# Designing a nanobody against flagellar assembly factor FliW

The target, FliW: MKLKCKNNYSLRNGSEEVITFFQGIPGFNDQKEFVFLCSKDKGPFIVMQSVEEENLAFITINPWEVLGDYRFEISDLVKERLAIKSLEDILVLAICNIRGRLMNMTVNLAAPIVINYKKRLGKQVVLENTDYQVRHPVFSVQSKLGVQKCLF

The starting nanobody, numbered sequentially along its chain: QVQLVETGGGSVQAGDSLTLSCAASERIYSIDLMGWYRQVPGKEREPVAALLWAIGITNYADSVEGRFTISRDNAKNTMYLRMSSLKPEDTAVYYCAAYIRLRGPDAYDYWGQGTQVTVSS

In silico complex, binder last:
Amino acid sequence: MKLKCKNNYSLRNGSEEVITFFQGIPGFNDQKEFVFLCSKDKGPFIVMQSVEEENLAFITINPWEVLGDYRFEISDLVKERLAIKSLEDILVLAICNIRGRLMNMTVNLAAPIVINYKKRLGKQVVLENTDYQVRHPVFSVQSKLGVQKCLF
Amino acid sequence: QVQLVETGGGSVQAGDSLTLSCAASERIYSIDLMGWYRQVPGKEREPVAALLWAIGITNYADSVEGRFTISRDNAKNTMYLRMSSLKPEDTAVYYCAAYIRLRGPDAYDYWGQGTQVTVSS
């Protein structure tokens, strides 16, 4: 089951670009090849599907959809490992986690996924000395509307 | 201004099926999350089912899993809750709720007015 994407990281029906994570993902170091799938319908979520393990996938989101002033620095080592020449070629995602209900979904803002889509290379970058949370809420109703009502 | 409109509530017998609908009324940029809550008088609202709109991932309360099915029609901005094998304890006011982006990147929560479901023994 695959979703399709219409952005610059474009996957179409049956057409997929594999992104290589040479060091895998922390906790899943033997998983090195992923495809990134999104719906034709608008929405912030992208599925990061393992090529090697059919039952392994992560829900990801553009972190600026959750926190508009999100920022971090990419070290020279990471730039070299990902063959980054220009920031305009970089896609940034963050892995979501669900512990029970969907409304309680969190996103790991402390360890973004950085992708050079032209070179098809990716890495999860663990940010050091950051105040960003590993379990930042995705759905926050109070700060958006000034009303203290929980969606779920 | 977005409105969520529930339809399909009513009175049925135990064991029957019923389908609720929830339609979003306005032009919207995207629906991120949509779902159903229910409330019995004197108790707090409880979650029933939810759906990540674009990618179709669903989530159910333990009490309804296997009996209820949430689905969507993207073209109509409409969500459905098919309720099968209904029990008297499913009697409640059912509310739809959504986390919607109208324009730009900011999303906000919206709630419907609710629709009554009554299941007789």

All structures and effects on binding described here come from computation, not measurement.

## Leucine 51 to lysine

What does a positive charge do at this CDR2 position?

The design is far less likely to bind, by the model, so the starting nanobody remains the reference. Leu51 only grazes target Leu102, and with lysine the complex cannot be placed reliably, leaving no contacts to explain the drop.

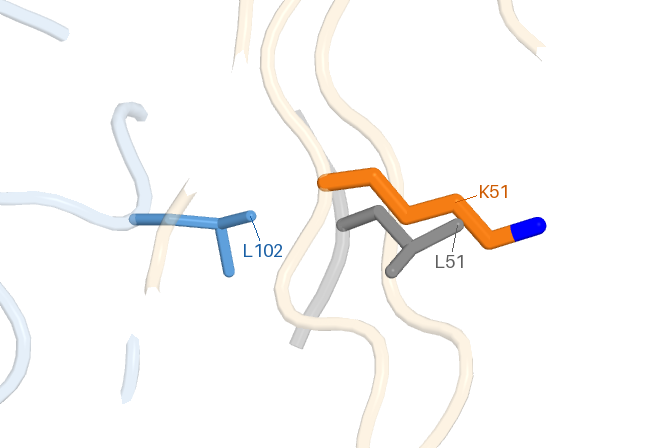
Leucine 51 to lysine beside target Leu102, with the old side chain gray, the new one orange and the target's residues blue. In every panel, a dashed line is a polar contact in that particular model; the text follows the consensus of the predictions, so the two can differ.

## Aspartate 32 to tryptophan

How does a large aromatic fare in CDR1?

By the model, this design is far more likely to bind, and it becomes the reference. Aspartate rests against target Pro44 alone, while tryptophan also reaches Ile61, Glu65, Val138 and Phe139. Its broad ring probably covers this mostly nonpolar patch better than a small acid can.

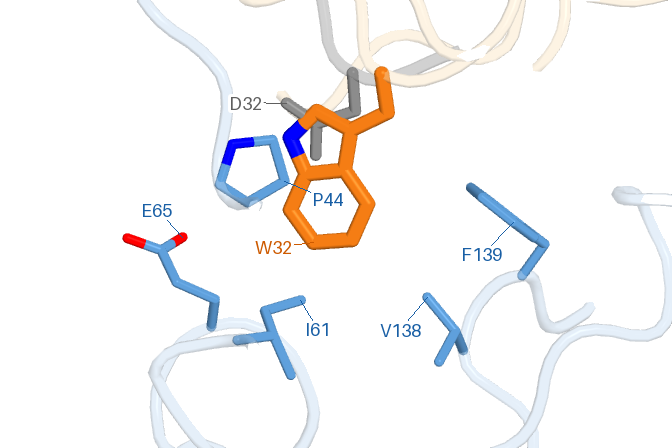
Aspartate 32 to tryptophan, with target Pro44, Ile61, Glu65, Val138 and Phe139.

## Alanine 50 to valine, isoleucine 55 to valine

What follows from two valines in CDR2?

Predicted binding becomes far less likely, and neither swap is kept. Val50 sits more closely against target Leu102, but Val55 loses target Tyr9 and Val47, keeping Phe45. That lost nonpolar contact may matter, though neither swap is tested alone.

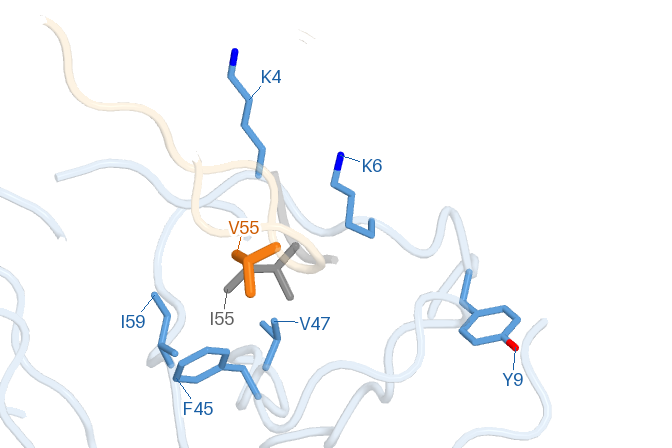
Isoleucine 55 to valine, with target Tyr9, Phe45, Val47 and Ile59.

## Tyrosine 29 to phenylalanine, aspartate 109 to tryptophan

What if CDR1 and CDR3 both become less polar?

The design is more likely to bind, by the model, and is the new reference. Phe29 brushes target Asp41 and Lys42, where tyrosine has no lasting contact. Position 109 leaves target Leu151 to lie against Phe139 and Val141 and hydrogen-bond to the Ser140 backbone. The nanobody also shifts, and neither swap can take sole credit.

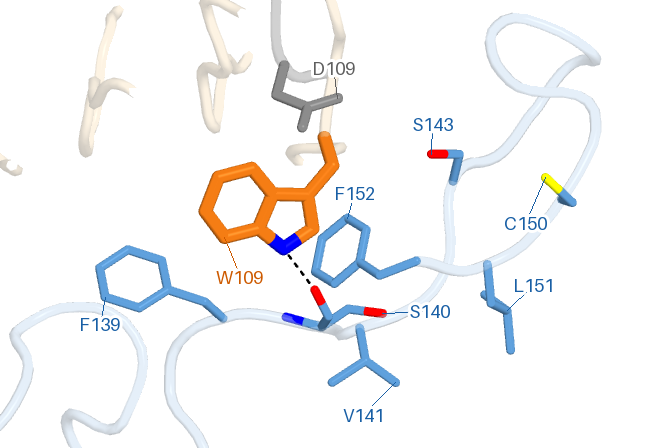
Aspartate 109 to tryptophan, with target Phe139, Ser140, Val141 and Leu151.

## Leucine 52 to isoleucine

Does moving a side-chain branch in CDR2 matter?

The model makes this design less likely to bind, so leucine stays. Isoleucine keeps target Phe45 and Met105 and adds Leu102. Elsewhere some contacts form, while those with target Leu3 and Val141 lapse, suggesting that the new shape disturbs the wider fit.

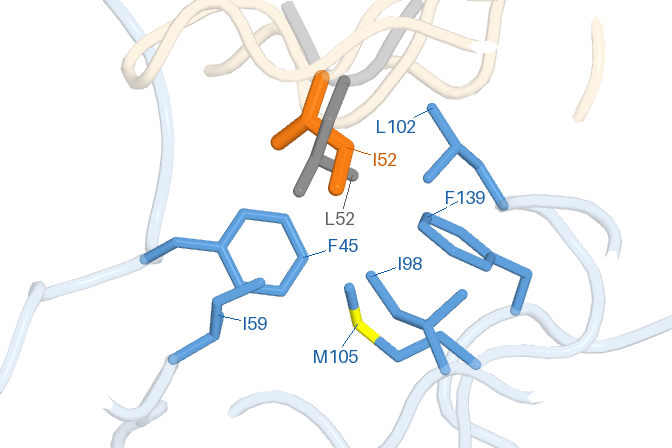
Leucine 52 to isoleucine, with target Phe45, Leu102 and Met105.

## Alanine 54 to phenylalanine

What comes of adding a ring to this small CDR2 residue?

Binding is less likely, by the model, and the reference stands. Alanine touches target Tyr9, while phenylalanine adds Ser39, Asp41 and Gly43 and bonds to Tyr9 through its backbone. Binder Asn74, however, loses its hydrogen bond to target Asp41. A bulky ring may suit this polar loop poorly.

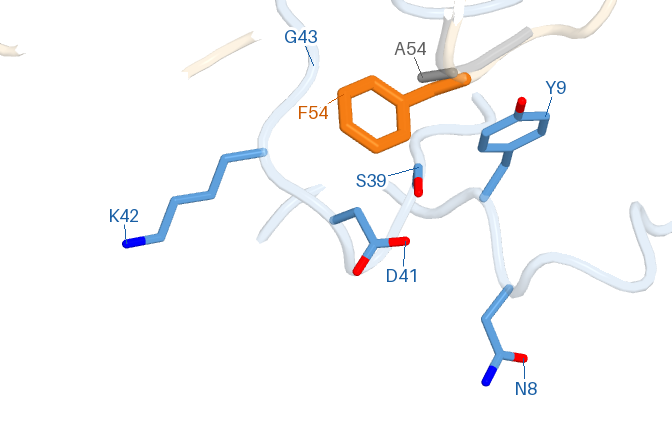
Alanine 54 to phenylalanine, with target Tyr9, Ser39, Asp41 and Gly43.

## Leucine 33 to phenylalanine

And a second aromatic beside Trp32 in CDR1?

This design is predicted to be less likely to bind and is dropped. Both side chains meet target Leu102, Met103 and Phe139, so the ring finds no new partner. Its bulk may unsettle other contacts, such as binder Ala50 against target Leu102, which is lost.

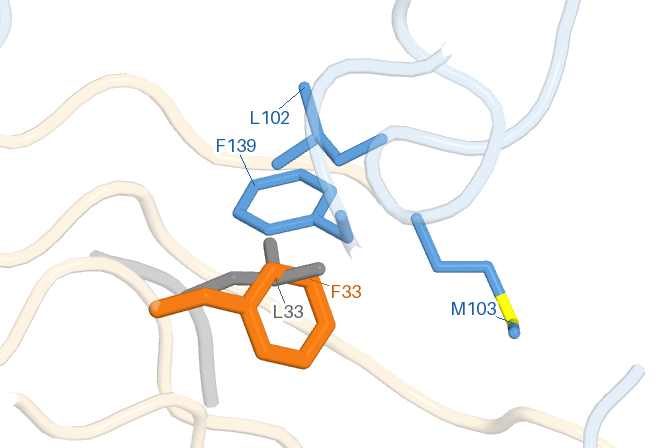
Leucine 33 to phenylalanine, with target Leu102, Met103 and Phe139.

## Leucine 52 to isoleucine, glycine 56 to asparagine, proline 105 to valine, tyrosine 108 to phenylalanine

How do these CDR2 and CDR3 swaps fare together?

They leave the design less likely to bind, by the model, and none is kept. Ile52 again adds target Leu102, and Phe108 adds target Gln142 alongside Lys144. Asn56 and Val105 lose their predecessors' faint contacts. Ile52, unfavorable alone, may contribute to the drop.

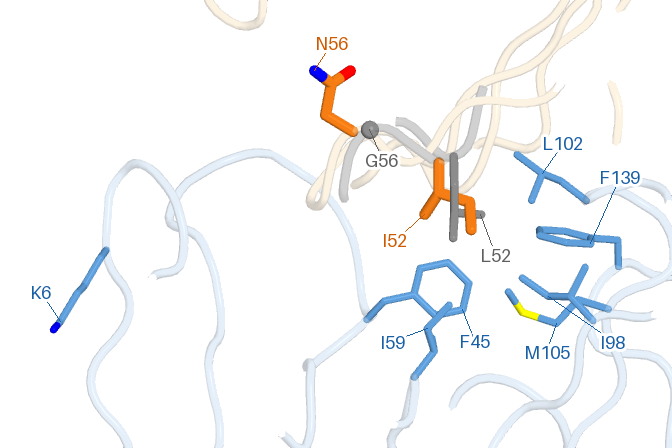
Leucine 52 to isoleucine and glycine 56 to asparagine, with target Lys6, Phe45, Leu102 and Met105.

## Isoleucine 55 to leucine

Does branching matter at this other CDR2 position?

By the model, the design is about as likely to bind as the reference, which stays. Leucine keeps target Tyr9 and Ile59 but gives up Phe45, Val47 and a backbone hydrogen bond with Lys6. A nonpolar side chain of this size may be enough.

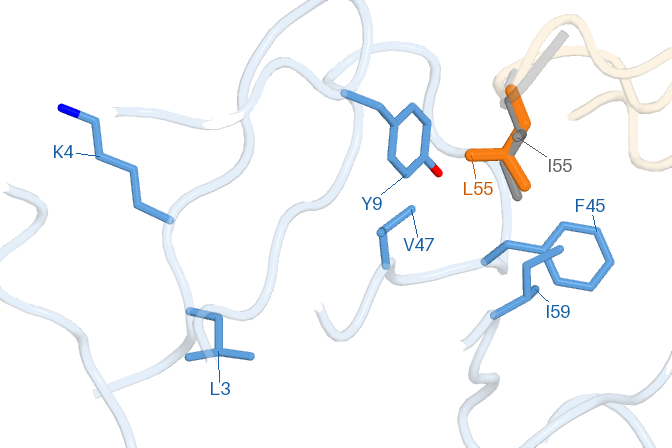
Isoleucine 55 to leucine, with target Tyr9, Phe45, Val47 and Ile59.

## Isoleucine 100 to alanine

What does trimming this CDR3 side chain do?

The computed likelihood of binding hardly moves, and the reference is unchanged. Neither residue holds a lasting contact with the target, which probably explains the tolerance.

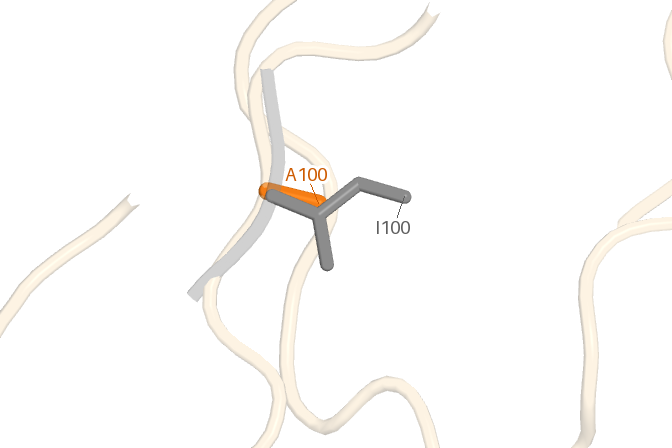
Isoleucine 100 to alanine, with no target residue near enough to show.

## Alanine 54 to serine, isoleucine 55 to leucine, isoleucine 100 to alanine, tyrosine 108 to serine

What if those two swaps come with a serine each in CDR2 and CDR3?

The combination is more likely to bind, by the model, and becomes the reference. Ser54 keeps target Tyr9 and hydrogen-bonds to Asp41 and, through its own backbone, Asn8. Ser108 trades contact with target Lys144 for a hydrogen bond to Gln142. Leu55 lies against target Tyr9, Phe45 and Ile59, while Ala100 stays unengaged. The serines' polar bonds plausibly help, but neither serine is tested alone.

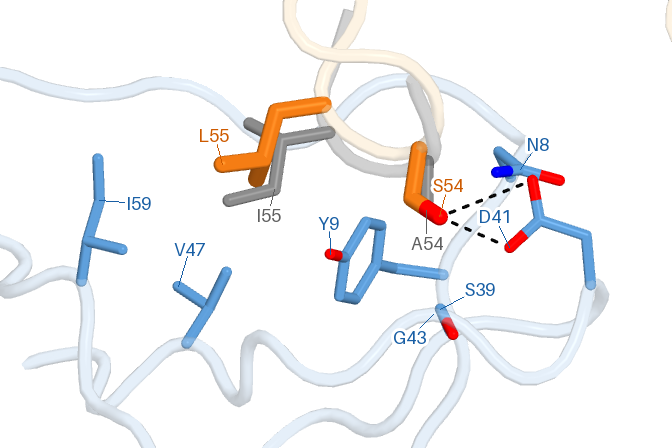
Isoleucine 55 to leucine and alanine 54 to serine, with target Asn8, Tyr9, Asp41 and Ile59.

## Leucine 52 to isoleucine, serine 54 to glycine, asparagine 59 to aspartate, arginine 101 to phenylalanine

What happens when shape and charge change across CDR2 and CDR3?

The model finds this design far less likely to bind, and it is set aside. Gly54 loses all the serine's contacts, Phe101 cannot keep the salt bridge to target Glu65, and Ile52 exchanges target Met105 for Leu102 as the nanobody shifts. Asp59 gains a salt bridge to the target's Arg101, apparently too little to compensate.

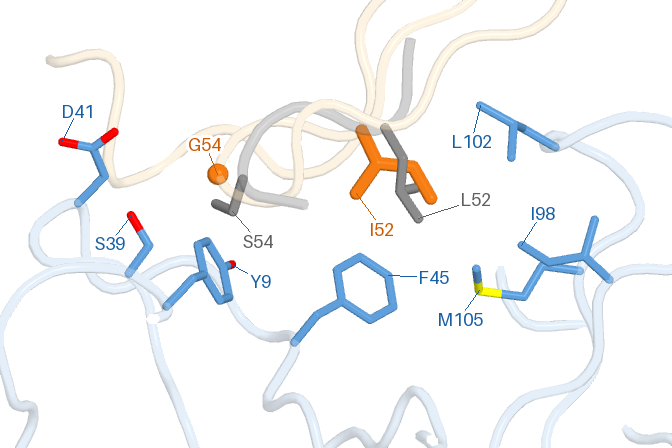
Leucine 52 to isoleucine and serine 54 to glycine, with target Tyr9, Asp41, Phe45 and Leu102.

## Leucine 51 to valine, proline 105 to threonine

What about two peripheral positions in CDR2 and CDR3?

Binding is about equally likely, by the model, so the reference holds. Val51 skims target Leu102 as leucine does, and Thr105, like proline, has no stable partner. Set against the earlier lysine, valine suggests that position 51 prefers to stay nonpolar.

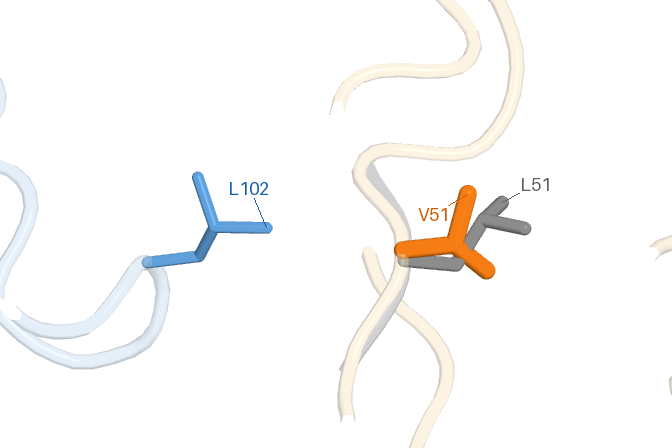
Leucine 51 to valine beside target Leu102.

## Serine 54 to alanine, leucine 55 to isoleucine, arginine 101 to lysine, tryptophan 109 to valine

How do two CDR2 reversions fare with two CDR3 swaps?

The design is less likely to bind, by the model, and is not carried forward. Ala54 loses the serine's hydrogen bonds, and Val109 touches target Cys150 instead of Phe139 and Ser140. These losses seem the likelier causes, since Lys101 keeps the salt bridge to target Glu65 and Ile55 merely trades target Tyr9 for Val47.

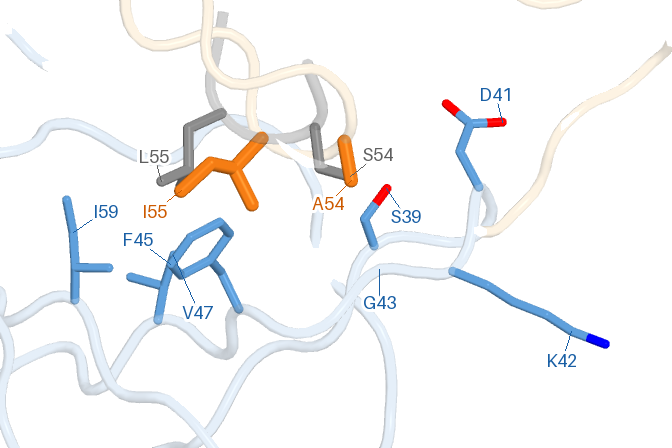
Leucine 55 to isoleucine and serine 54 to alanine, with target Asp41, Phe45, Val47 and Ile59.

## Serine 30 to arginine

What does a long, positive side chain do in CDR1?

It makes binding less likely, by the model, so serine stays. Arginine forms a salt bridge with target Glu65 in place of a hydrogen bond to the Lys42 backbone. The nanobody shifts, and its Ser54 loses target Asn8 and Tyr9, which may outweigh the new charge pair.

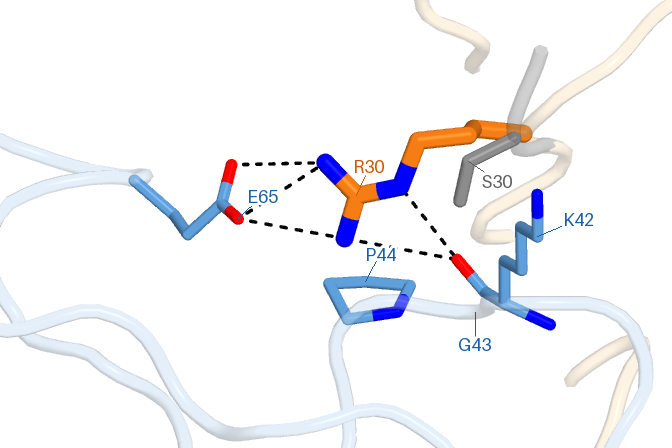
Serine 30 to arginine, with target Lys42, Gly43, Pro44 and Glu65.

## Which design comes out best?

The last reference is far more likely to bind than the start, by the model. It carries Phe29, Trp32, Ser54, Leu55, Ala100, Ser108 and Trp109, and its interface is predicted with confidence.

Its sequence: QVQLVETGGGSVQAGDSLTLSCAASERIFSIWLMGWYRQVPGKEREPVAALLWSLGITNYADSVEGRFTISRDNAKNTMYLRMSSLKPEDTAVYYCAAYARLRGPDASWYWGQGTQVTVSS

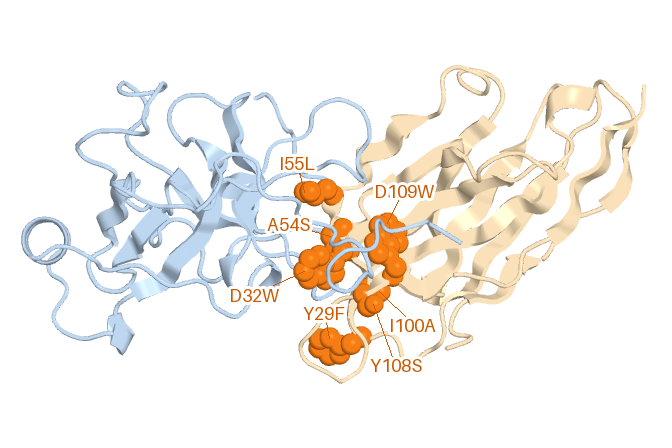
The final complex, with the target pale blue, the binder pale orange and side chains that differ from the start as orange spheres.

## What does FliW want from a binder?

The predictions most clearly favor tryptophan at binder position 32, covering the target patch around Pro44, Ile61 and Phe139. They favor leucine at 33 and 52, against target Leu102 and Phe45 respectively, and accept leucine or isoleucine at 55. Binder Trp109 against target Phe139, and small hydrogen-bonding serines at 54 and 108, are supported only in combinations. Binder Ser30 and a positive residue at 101, facing target Glu65, appear worth keeping, while position 100 tolerates trimming.

The predictions disfavor lysine at binder position 51, arginine at 30, phenylalanine at 33 or 54, isoleucine at 52, and paired valines at 50 and 55. Several of these add a local contact while costing others, so each swap is best judged across the whole interface.